# Designing a minibinder for a bacterial DUF2141 domain-containing protein

Target sequence: MAGTAPITMGTMNMTMAIITVITIMTIRMSKDVSVTRFLFACLLATLSAAPASAQVVEECDWVASAQTIVEPWEANTRTFSNGKVRLALLDTVEPAAGAMHILVLSPPIGELGDRQCRVISFSKGIGFTGIDFGQLNADYDPSRGLMFRVPGSIFENDVQRPKIIVFTVNQATGDITVDLD

Starting binder sequence: QDLLYYYEQYQYLSPAQDDEQDQRENRERVLREAEAAGLGDRRSREALEEAFEAFEDGDEERARRLLEQ

Modelled complex:
Amino acid sequence: MAGTAPITMGTMNMTMAIITVITIMTIRMSKDVSVTRFLFACLLATLSAAPASAQVVEECDWVASAQTIVEPWEANTRTFSNGKVRLALLDTVEPAAGAMHILVLSPPIGELGDRQCRVISFSKGIGFTGIDFGQLNADYDPSRGLMFRVPGSIFENDVQRPKIIVFTVNQATGDITVDLD
Amino acid sequence: QDLLYYYEQYQYLSPAQDDEQDQRENRERVLREAEAAGLGDRRSREALEEAFEAFEDGDEERARRLLEQ
């Protein structure tokens, strides 16, 4: 029983195993670090690319359903262009975030005979904190199409702030633009 | 003064046909704006009203022709 260097032999075997595990973990972390730095850089790039205006125009989904149209419907829908364009006030009933959106039904007509359907939101998946739909103002310009202004509000820096939602509808192209004043 | 411009205001701001109140308000607004622009004389007003009537009948081509004369 010559334990002349059990530390030496055990140290060599444990050192090799520890070095192997550390090397494998370091290699995995090294590869993951490159992917992590890439993913972090992509995340930072997406954050940097999102400082633009937050209001968006999206295709209709569950936000634009019969259940979300604010009642009474006659006070919360408006039509233009002899009925080719319809606007409706939407309320998703989300108390912690903005819940108010604007439905836009407009040309062009799809293959099923349906109008284009879009939702105006404050940001992706988030509505305005208020929209005074009864004060909607409409105008028409030959170069821009239908132009709408409606008082509303947003949640910014923990405060509701009044804004004017300004949007246009081009019936020839289907393009809808949205800005806040 | 361009009567066709005010006809297009009427056309594109017109509600669905079952919304008679909004259509009356639209007609009054457009005629008021045309008058402010110097198109308040009887001939201009009658031409616009004739074009509005043609539009309401679904004849947009006739409406535009009435104003191009």

All structures and binding effects here are computed rather than measured, and the predictions may be mistaken.

## Variant 1

Q: The starting design is our first reference. Its Gln9, in helix 1, rests against target Tyr140 and hydrogen-bonds to that residue's backbone. Does Q9Y cost us anything in binding?

A: Yes, predicted binding falls. Tyr9 touches target Tyr140 and hydrogen-bonds to Asp139. Binder Tyr5, Glu8 and Tyr12 gain contacts, while Leu13 loses target Asp139. The bulky ring may fit poorly here despite the added contacts.

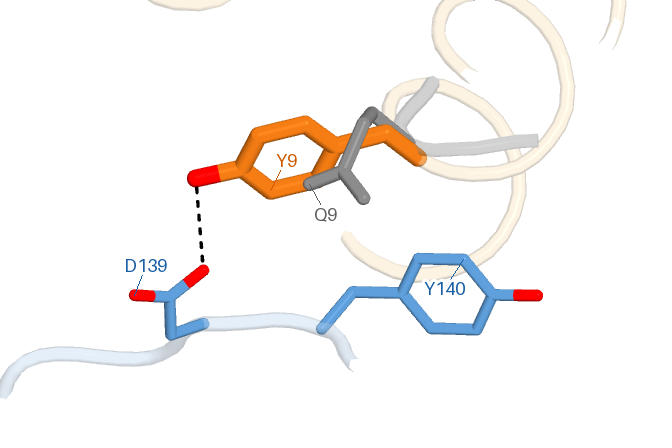
Q9Y beside target Asp139 and Tyr140, with the old side chain gray, the new one orange and target residues blue. These views use one predicted model apiece and draw its polar contacts as dashes; the discussion ignores those that don't recur across predictions.

## Variant 2

Q: Binder Tyr5, in helix 1, lies against target Pro142, and loop residue Gln17 grazes target Asn82. Judge the Y5E, Q17E variant: does binding drop?

A: No, it holds steady in the prediction, and the reference stays. Both glutamates keep those contacts. Binder Arg29 now engages target Ala138 and Asp139, while Gln9 loses its hydrogen bond, so gains and losses may cancel.

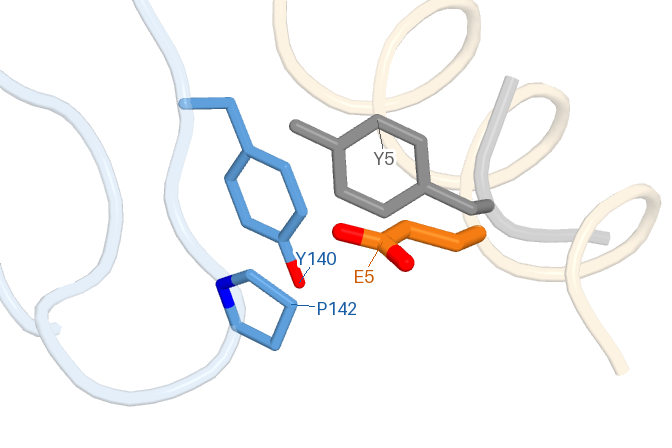
Y5E with target Tyr140 and Pro142.

## Variant 3

Q: Binder Leu13, in helix 1, sits against target Ala138, Asp139 and Tyr140. Asp22, in helix 2, just brushes target Arg78. Does the L13A, D22V variant bind better or worse than the reference?

A: Far worse, by prediction, and the binder cannot be placed reliably. Shrinking leucine to alanine plausibly removes important hydrophobic contact, though D22V could contribute.

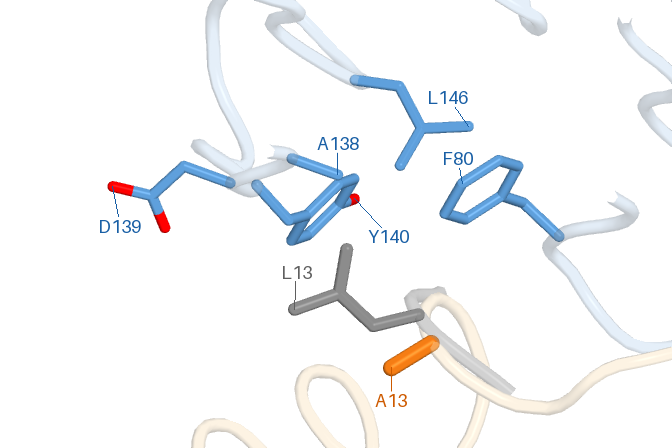
L13A with target Phe80, Ala138, Asp139, Tyr140 and Leu146.

## Variant 4

Q: Binder Gln9 meets target Tyr140 through close contact and a hydrogen bond to its backbone. Would you expect Q9W to help the binder engage?

A: No, it should hinder engagement. Trp9 touches target Tyr140 but makes no hydrogen bond. Together with Q9Y, this suggests that large aromatics suit the position poorly.

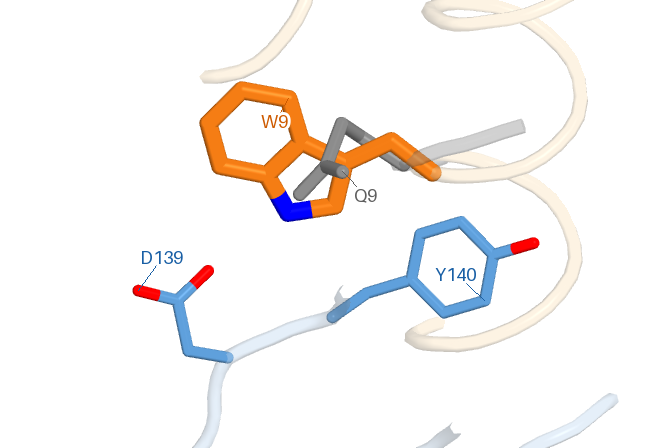
Q9W beside target Asp139 and Tyr140.

## Variant 5

Q: Binder Gln9 hydrogen-bonds to target Tyr140, and Phe55, in helix 3, leans on target Asn82. How would Q9Y with F55L change the interaction?

A: It is predicted to weaken greatly. Tyr9 again bonds to target Asp139, but Leu55 scarcely reaches Asn82. The loss exceeds that of Q9Y alone, so Phe55 probably matters, perhaps because its flat ring covers the asparagine better.

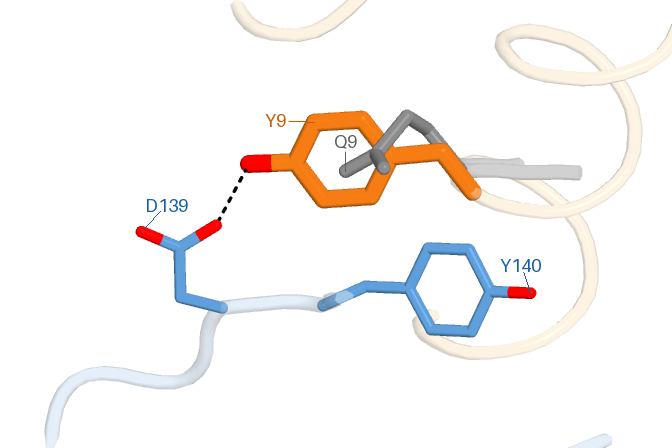
Q9Y with target Asp139 and Tyr140.

## Variant 6

Q: Binder Tyr5 touches target Pro142, and Asp22 grazes target Arg78. Would leaving Y5F, D22A off a test panel mean missing a better binder?

A: Yes, it is predicted to bind better and becomes the reference. Phe5 touches both target Tyr140 and Pro142, while Ala22 has no lasting contact. Binder Glu8 gains a hydrogen bond to target Tyr140, Tyr12 reaches Leu146, and Arg29 bonds to the Ala138 backbone, although Gln9 loses its hydrogen bond. A nonpolar ring may suit the Tyr140 and Pro142 surface, but neither change is tested alone.

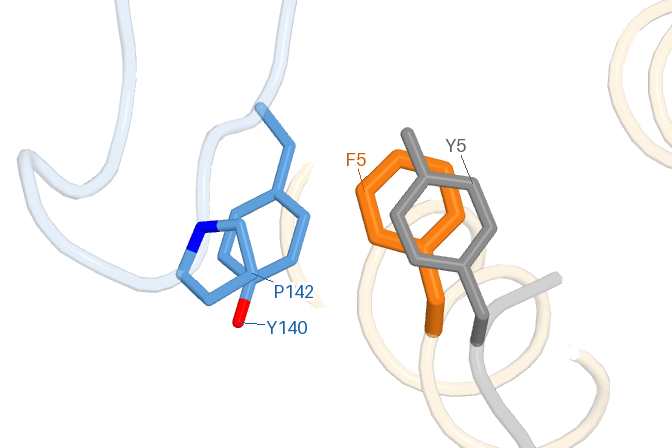
Y5F with target Tyr140 and Pro142.

## Variant 7

Q: Binder Pro15, in the loop after helix 1, lightly touches target Thr79, Phe80, Asn82 and Gly83. Does P15Y cost us anything?

A: Yes, predicted binding falls sharply, and no dependable bound arrangement emerges. Proline's restricted backbone may shape this loop, and tyrosine may also be too large for the space.

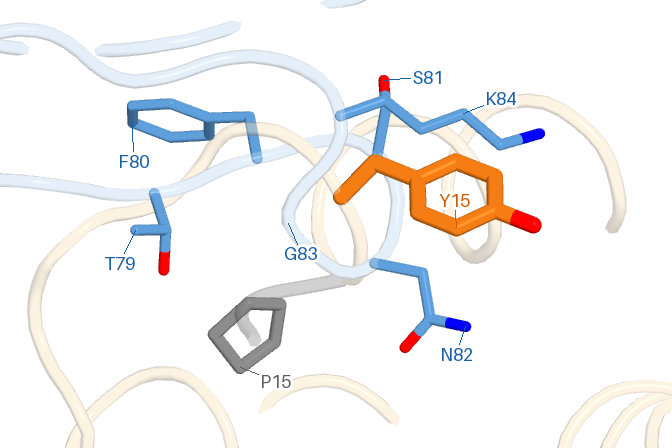
P15Y laid onto the reference's pose, with target Thr79 through Lys84.

## Variant 8

Q: Binder Phe5 covers target Tyr140 and Pro142. Ser14, in the loop, forms backbone-to-backbone hydrogen bonds with target Ser81 and Asn82. Judge F5R, S14Y: does binding drop?

A: Yes, modelled binding drops. Arg5 only skims the surface that phenylalanine covered. Tyr14 keeps the backbone bonds and presses against target Asn82. Lost ring contact, crowding in the loop, or both could be responsible.

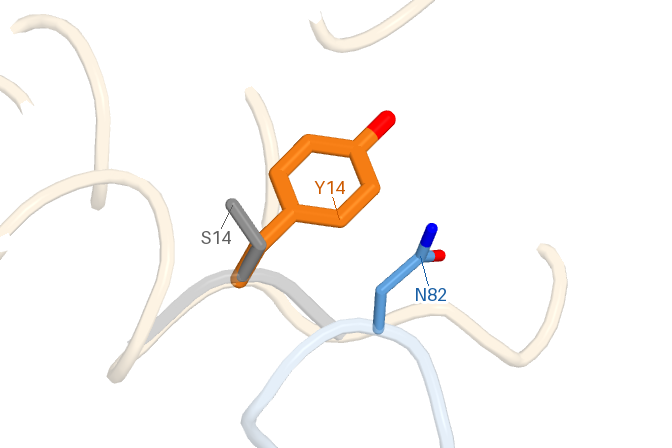
S14Y beside target Asn82.

## Variant 9

Q: Binder Tyr12, in helix 1, bonds through its backbone to target Ser81 and touches Tyr140 and Leu146. Arg29, in helix 2, hydrogen-bonds to the target's Ala138 backbone and forms a salt bridge with Asp139. Is Y12R, R29K a better or worse candidate to order?

A: Much worse, according to the prediction. Arg12 keeps target Ser81 and Tyr140 but loses Leu146. Lys29 keeps the salt bridge but loses the Ala138 bond. Charge alone may not replace arginine's branched hydrogen-bonding group, and the lost hydrophobic contact could matter as much.

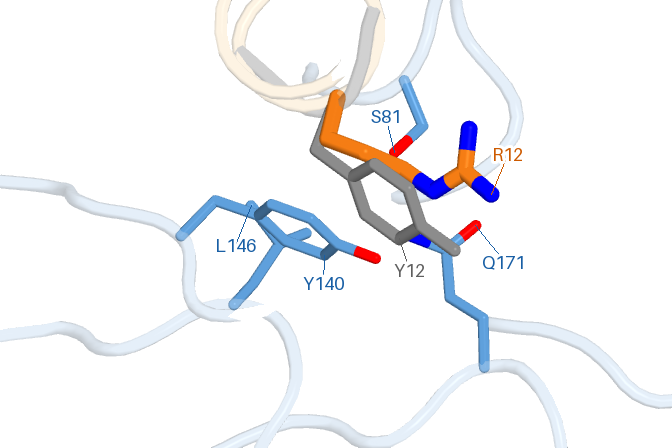
Y12R with target Ser81, Tyr140, Leu146 and Gln171.

## Variant 10

Q: Binder Glu8, in helix 1, touches and hydrogen-bonds to target Tyr140. Would you expect E8Y to help engagement?

A: No, predicted engagement is about the same, so the reference stays. Tyr8 touches target Tyr140 without the hydrogen bond, and binder Tyr12 gains contact with target Gly145. The bond appears replaceable by ring contact.

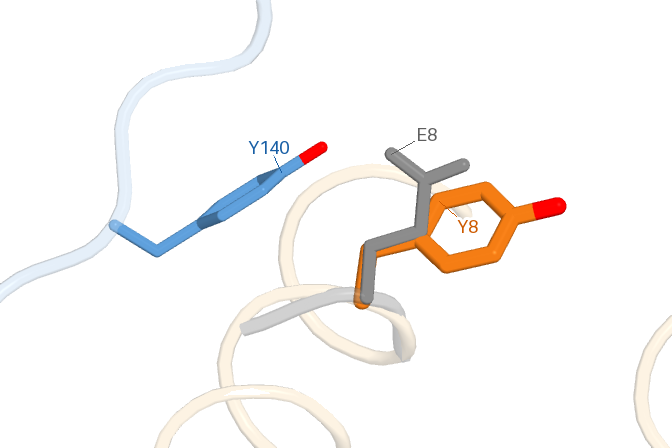
E8Y beside target Tyr140.

## Variant 11

Q: In the reference, binder Gln9 simply rests against target Tyr140. How would Q9K change the interaction?

A: It is predicted to strengthen it, and this variant becomes the reference. Lys9 keeps that contact and adds a salt bridge with target Asp139. Unlike the bulky aromatics, a slender, flexible chain can probably lie along the tyrosine while bringing a positive charge to the aspartate.

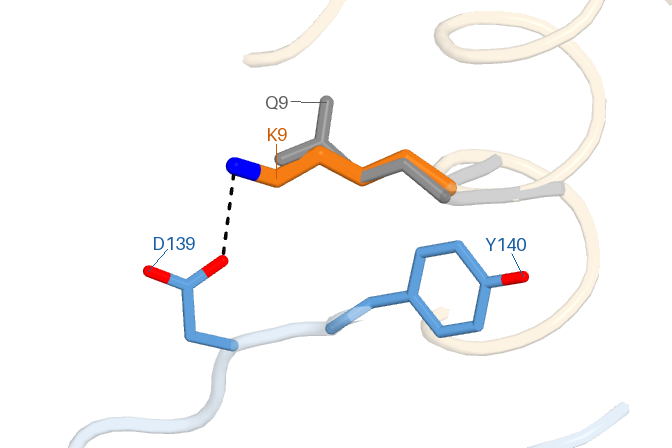
Q9K with target Asp139 and Tyr140.

## Variant 12

Q: Binder Asn26, in helix 2, and Glu61, in helix 4, make no persistent contact with the target. Would skipping N26A, E61A mean missing a better binder?

A: Yes, its computed binding is better, making it the new reference. Neither alanine engages the target, but binder Tyr12 gains target Gly145, and Ser14 adds a hydrogen bond to the Asn82 backbone. Alanine favors helices and may steady the fold, though the contacts do not show why the pair helps.

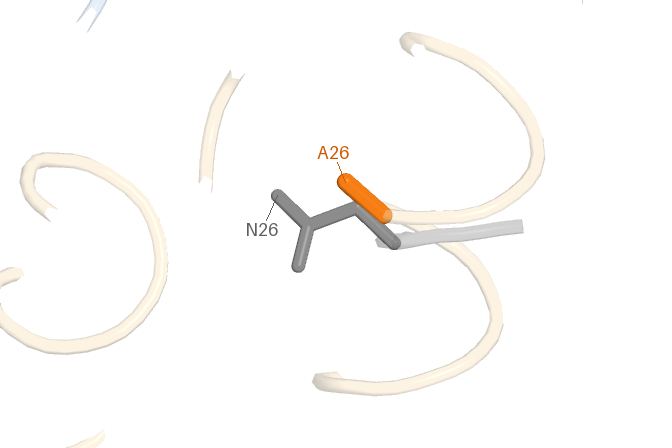
N26A, with no target residue near enough to draw.

## Variant 13

Q: Binder Leu13 touches target Ala138 and Asp139. Ser14 pairs backbones with target Ser81 and Asn82 and has an extra bond to the Asn82 backbone. Does L13F, S14K cost us anything?

A: Yes, some predicted binding is lost. Phe13 additionally reaches target Leu146, and Lys14 keeps the backbone pairing and bonds to Asn82. However, binder Gln17 loses its hydrogen bond to target Asn82, Phe55 loses contact with that residue, and Arg29 loses its salt bridge. The larger side chains may push their neighbors out of place.

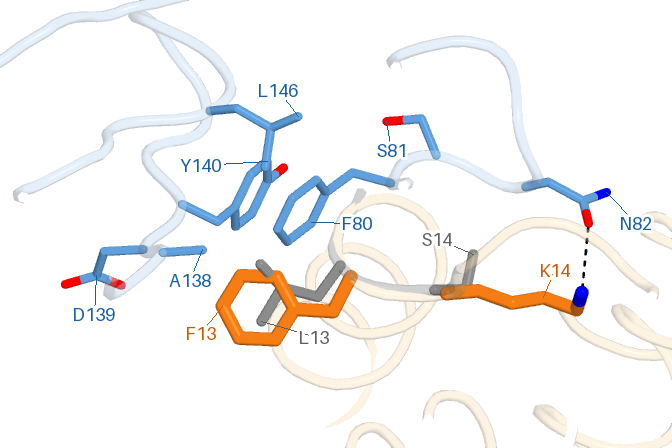
L13F and S14K with target Phe80, Ser81, Asn82, Ala138, Asp139, Tyr140 and Leu146.

## Variant 14

Q: Binder Phe5 lies over target Tyr140 and Pro142, while Ser14 bonds to target Ser81 and Asn82. Judge F5V, S14V: does binding drop?

A: Yes, steeply, in the prediction. Val5 loses steady contact with the target, and binder Tyr12 loses target Gly145. Val14 keeps the backbone pairing but lacks serine's extra bond. Valine seems too short at position 5 and has no hydroxyl to offer at 14, and either could explain the decline.

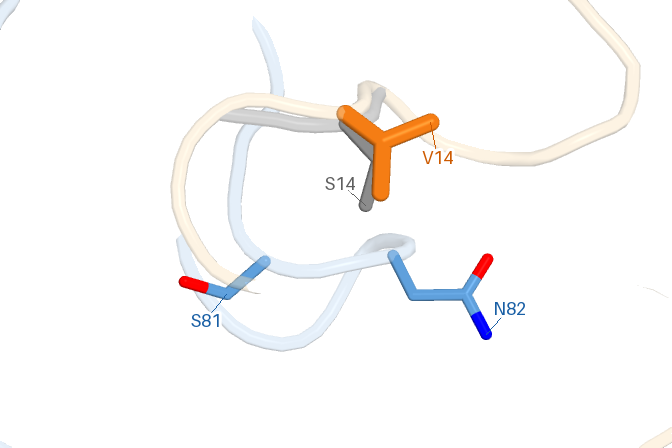
S14V with target Ser81 and Asn82.

## Variant 15

Q: Binder Ser14 pairs backbones with target Ser81 and Asn82, with its additional bond to Asn82. Does S14Y alone bind better or worse than the reference?

A: Worse; predicted binding drops. Tyr14 retains the pairing but trades the additional bond for contact against target Asn82. This single change suggests that a small hydroxyl side chain fits better than a large ring.

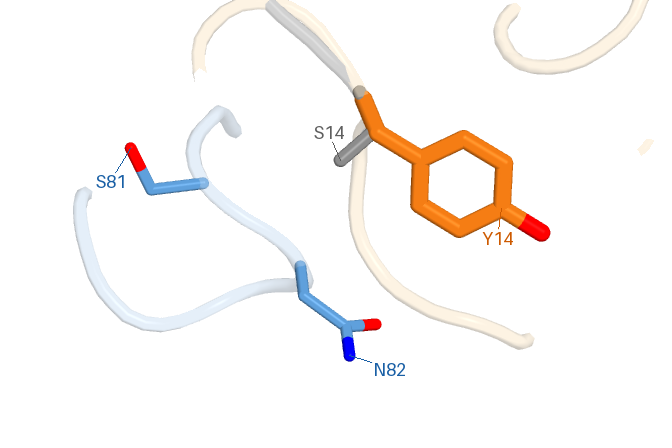
S14Y with target Ser81 and Asn82.

## Variant 16

Q: Binder Phe5 touches target Tyr140 and Pro142, and Glu8 hydrogen-bonds to that same tyrosine. Would you expect F5A, E8D to help?

A: No, it is expected to hinder binding. Ala5 makes no lasting contact, Asp8 only grazes target Tyr140, and binder Tyr12 loses target Gly145. Both replacements are probably too short to span the gap, though their effects cannot be separated.

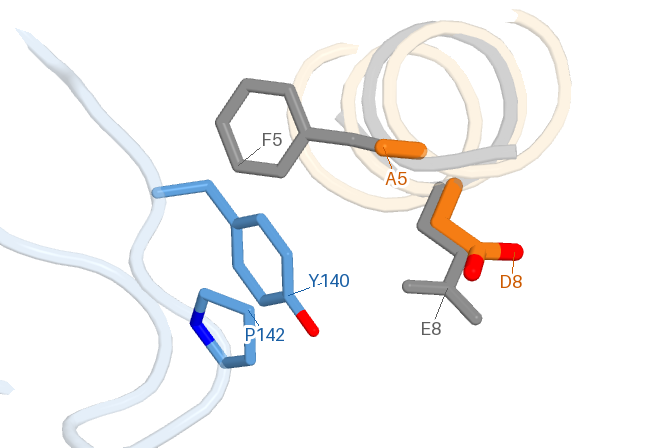
F5A and E8D with target Tyr140 and Pro142.

## Variant 17

Q: Binder Gln11, in helix 1, brushes target Ser81 and Asn82. Arg29 bonds to the target's Ala138 backbone and pairs with Asp139. How would Q11R, R29Y change the interaction?

A: It would weaken it severely, by prediction, leaving the binder's placement uncertain. Tyrosine cannot form arginine's salt bridge, which is a plausible cause, but Q11R may share the blame.

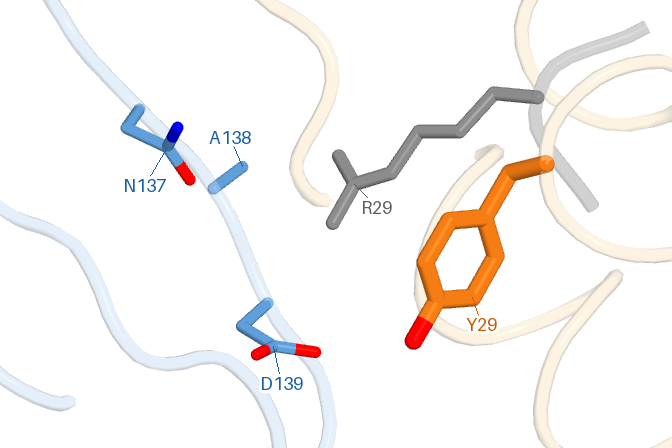
R29Y laid onto the reference's pose, with target Asn137, Ala138 and Asp139.

## Variant 18

Q: Binder Ser14 hydrogen-bonds to the backbones of target Ser81 and Asn82. Would leaving out S14E mean missing a better binder?

A: No, predicted binding declines greatly. Glu14 keeps the backbone pairing and touches target Asn82, but serine's extra bond disappears, and binder Gln17 and Phe55 both lose their hold on Asn82. Every replacement tried here is larger than serine, so crowding is a likely common problem, perhaps aggravated by negative charge.

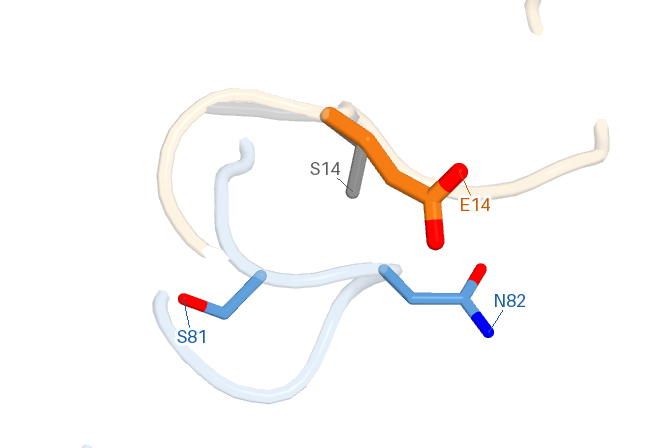
S14E with target Ser81 and Asn82.

## What this target wants from a binder

The best design is variant 12, which carries Y5F, Q9K, D22A, N26A and E61A. It has a confidently modelled interface and is predicted to bind far better than the starting design.

Final binder sequence: QDLLFYYEKYQYLSPAQDDEQAQREARERVLREAEAAGLGDRRSREALEEAFEAFEDGDEARARRLLEQ

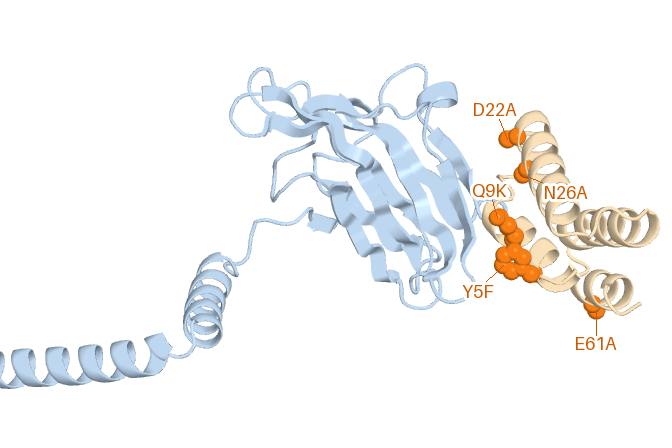
The final complex, with the target pale blue, the binder pale orange and side chains that differ from the start as orange spheres.

Around target Tyr140, Pro142 and Leu146, the predictions favor side chains with enough reach to cover the surface: binder Phe5, Glu8 or Tyr8, and Tyr12, with Leu13 alongside at Ala138 and Asp139. Variants that shorten positions 5, 8 or 13 fare worse, though each carries a second change.

At target Asp139, they favor positive charge from binder Lys9 and Arg29, the latter also bonding to the Ala138 backbone. Lys9 has direct support from a single change, while Arg29 is only replaced in pairs. Large aromatics at position 9 are disfavored even when they add contacts.

Along target Thr79 to Gly83, they favor close backbone hydrogen bonding from binder Tyr12, Ser14 and Ala16, with Gln17 and an aromatic Phe55 against Asn82. This stretch appears to need a small Ser14 and an intact Pro15, so bulk at either position, and especially glutamate at 14, is best avoided. Away from the interface, alanines at binder positions 22, 26 and 61 accompany predicted gains, although their individual contributions remain unknown.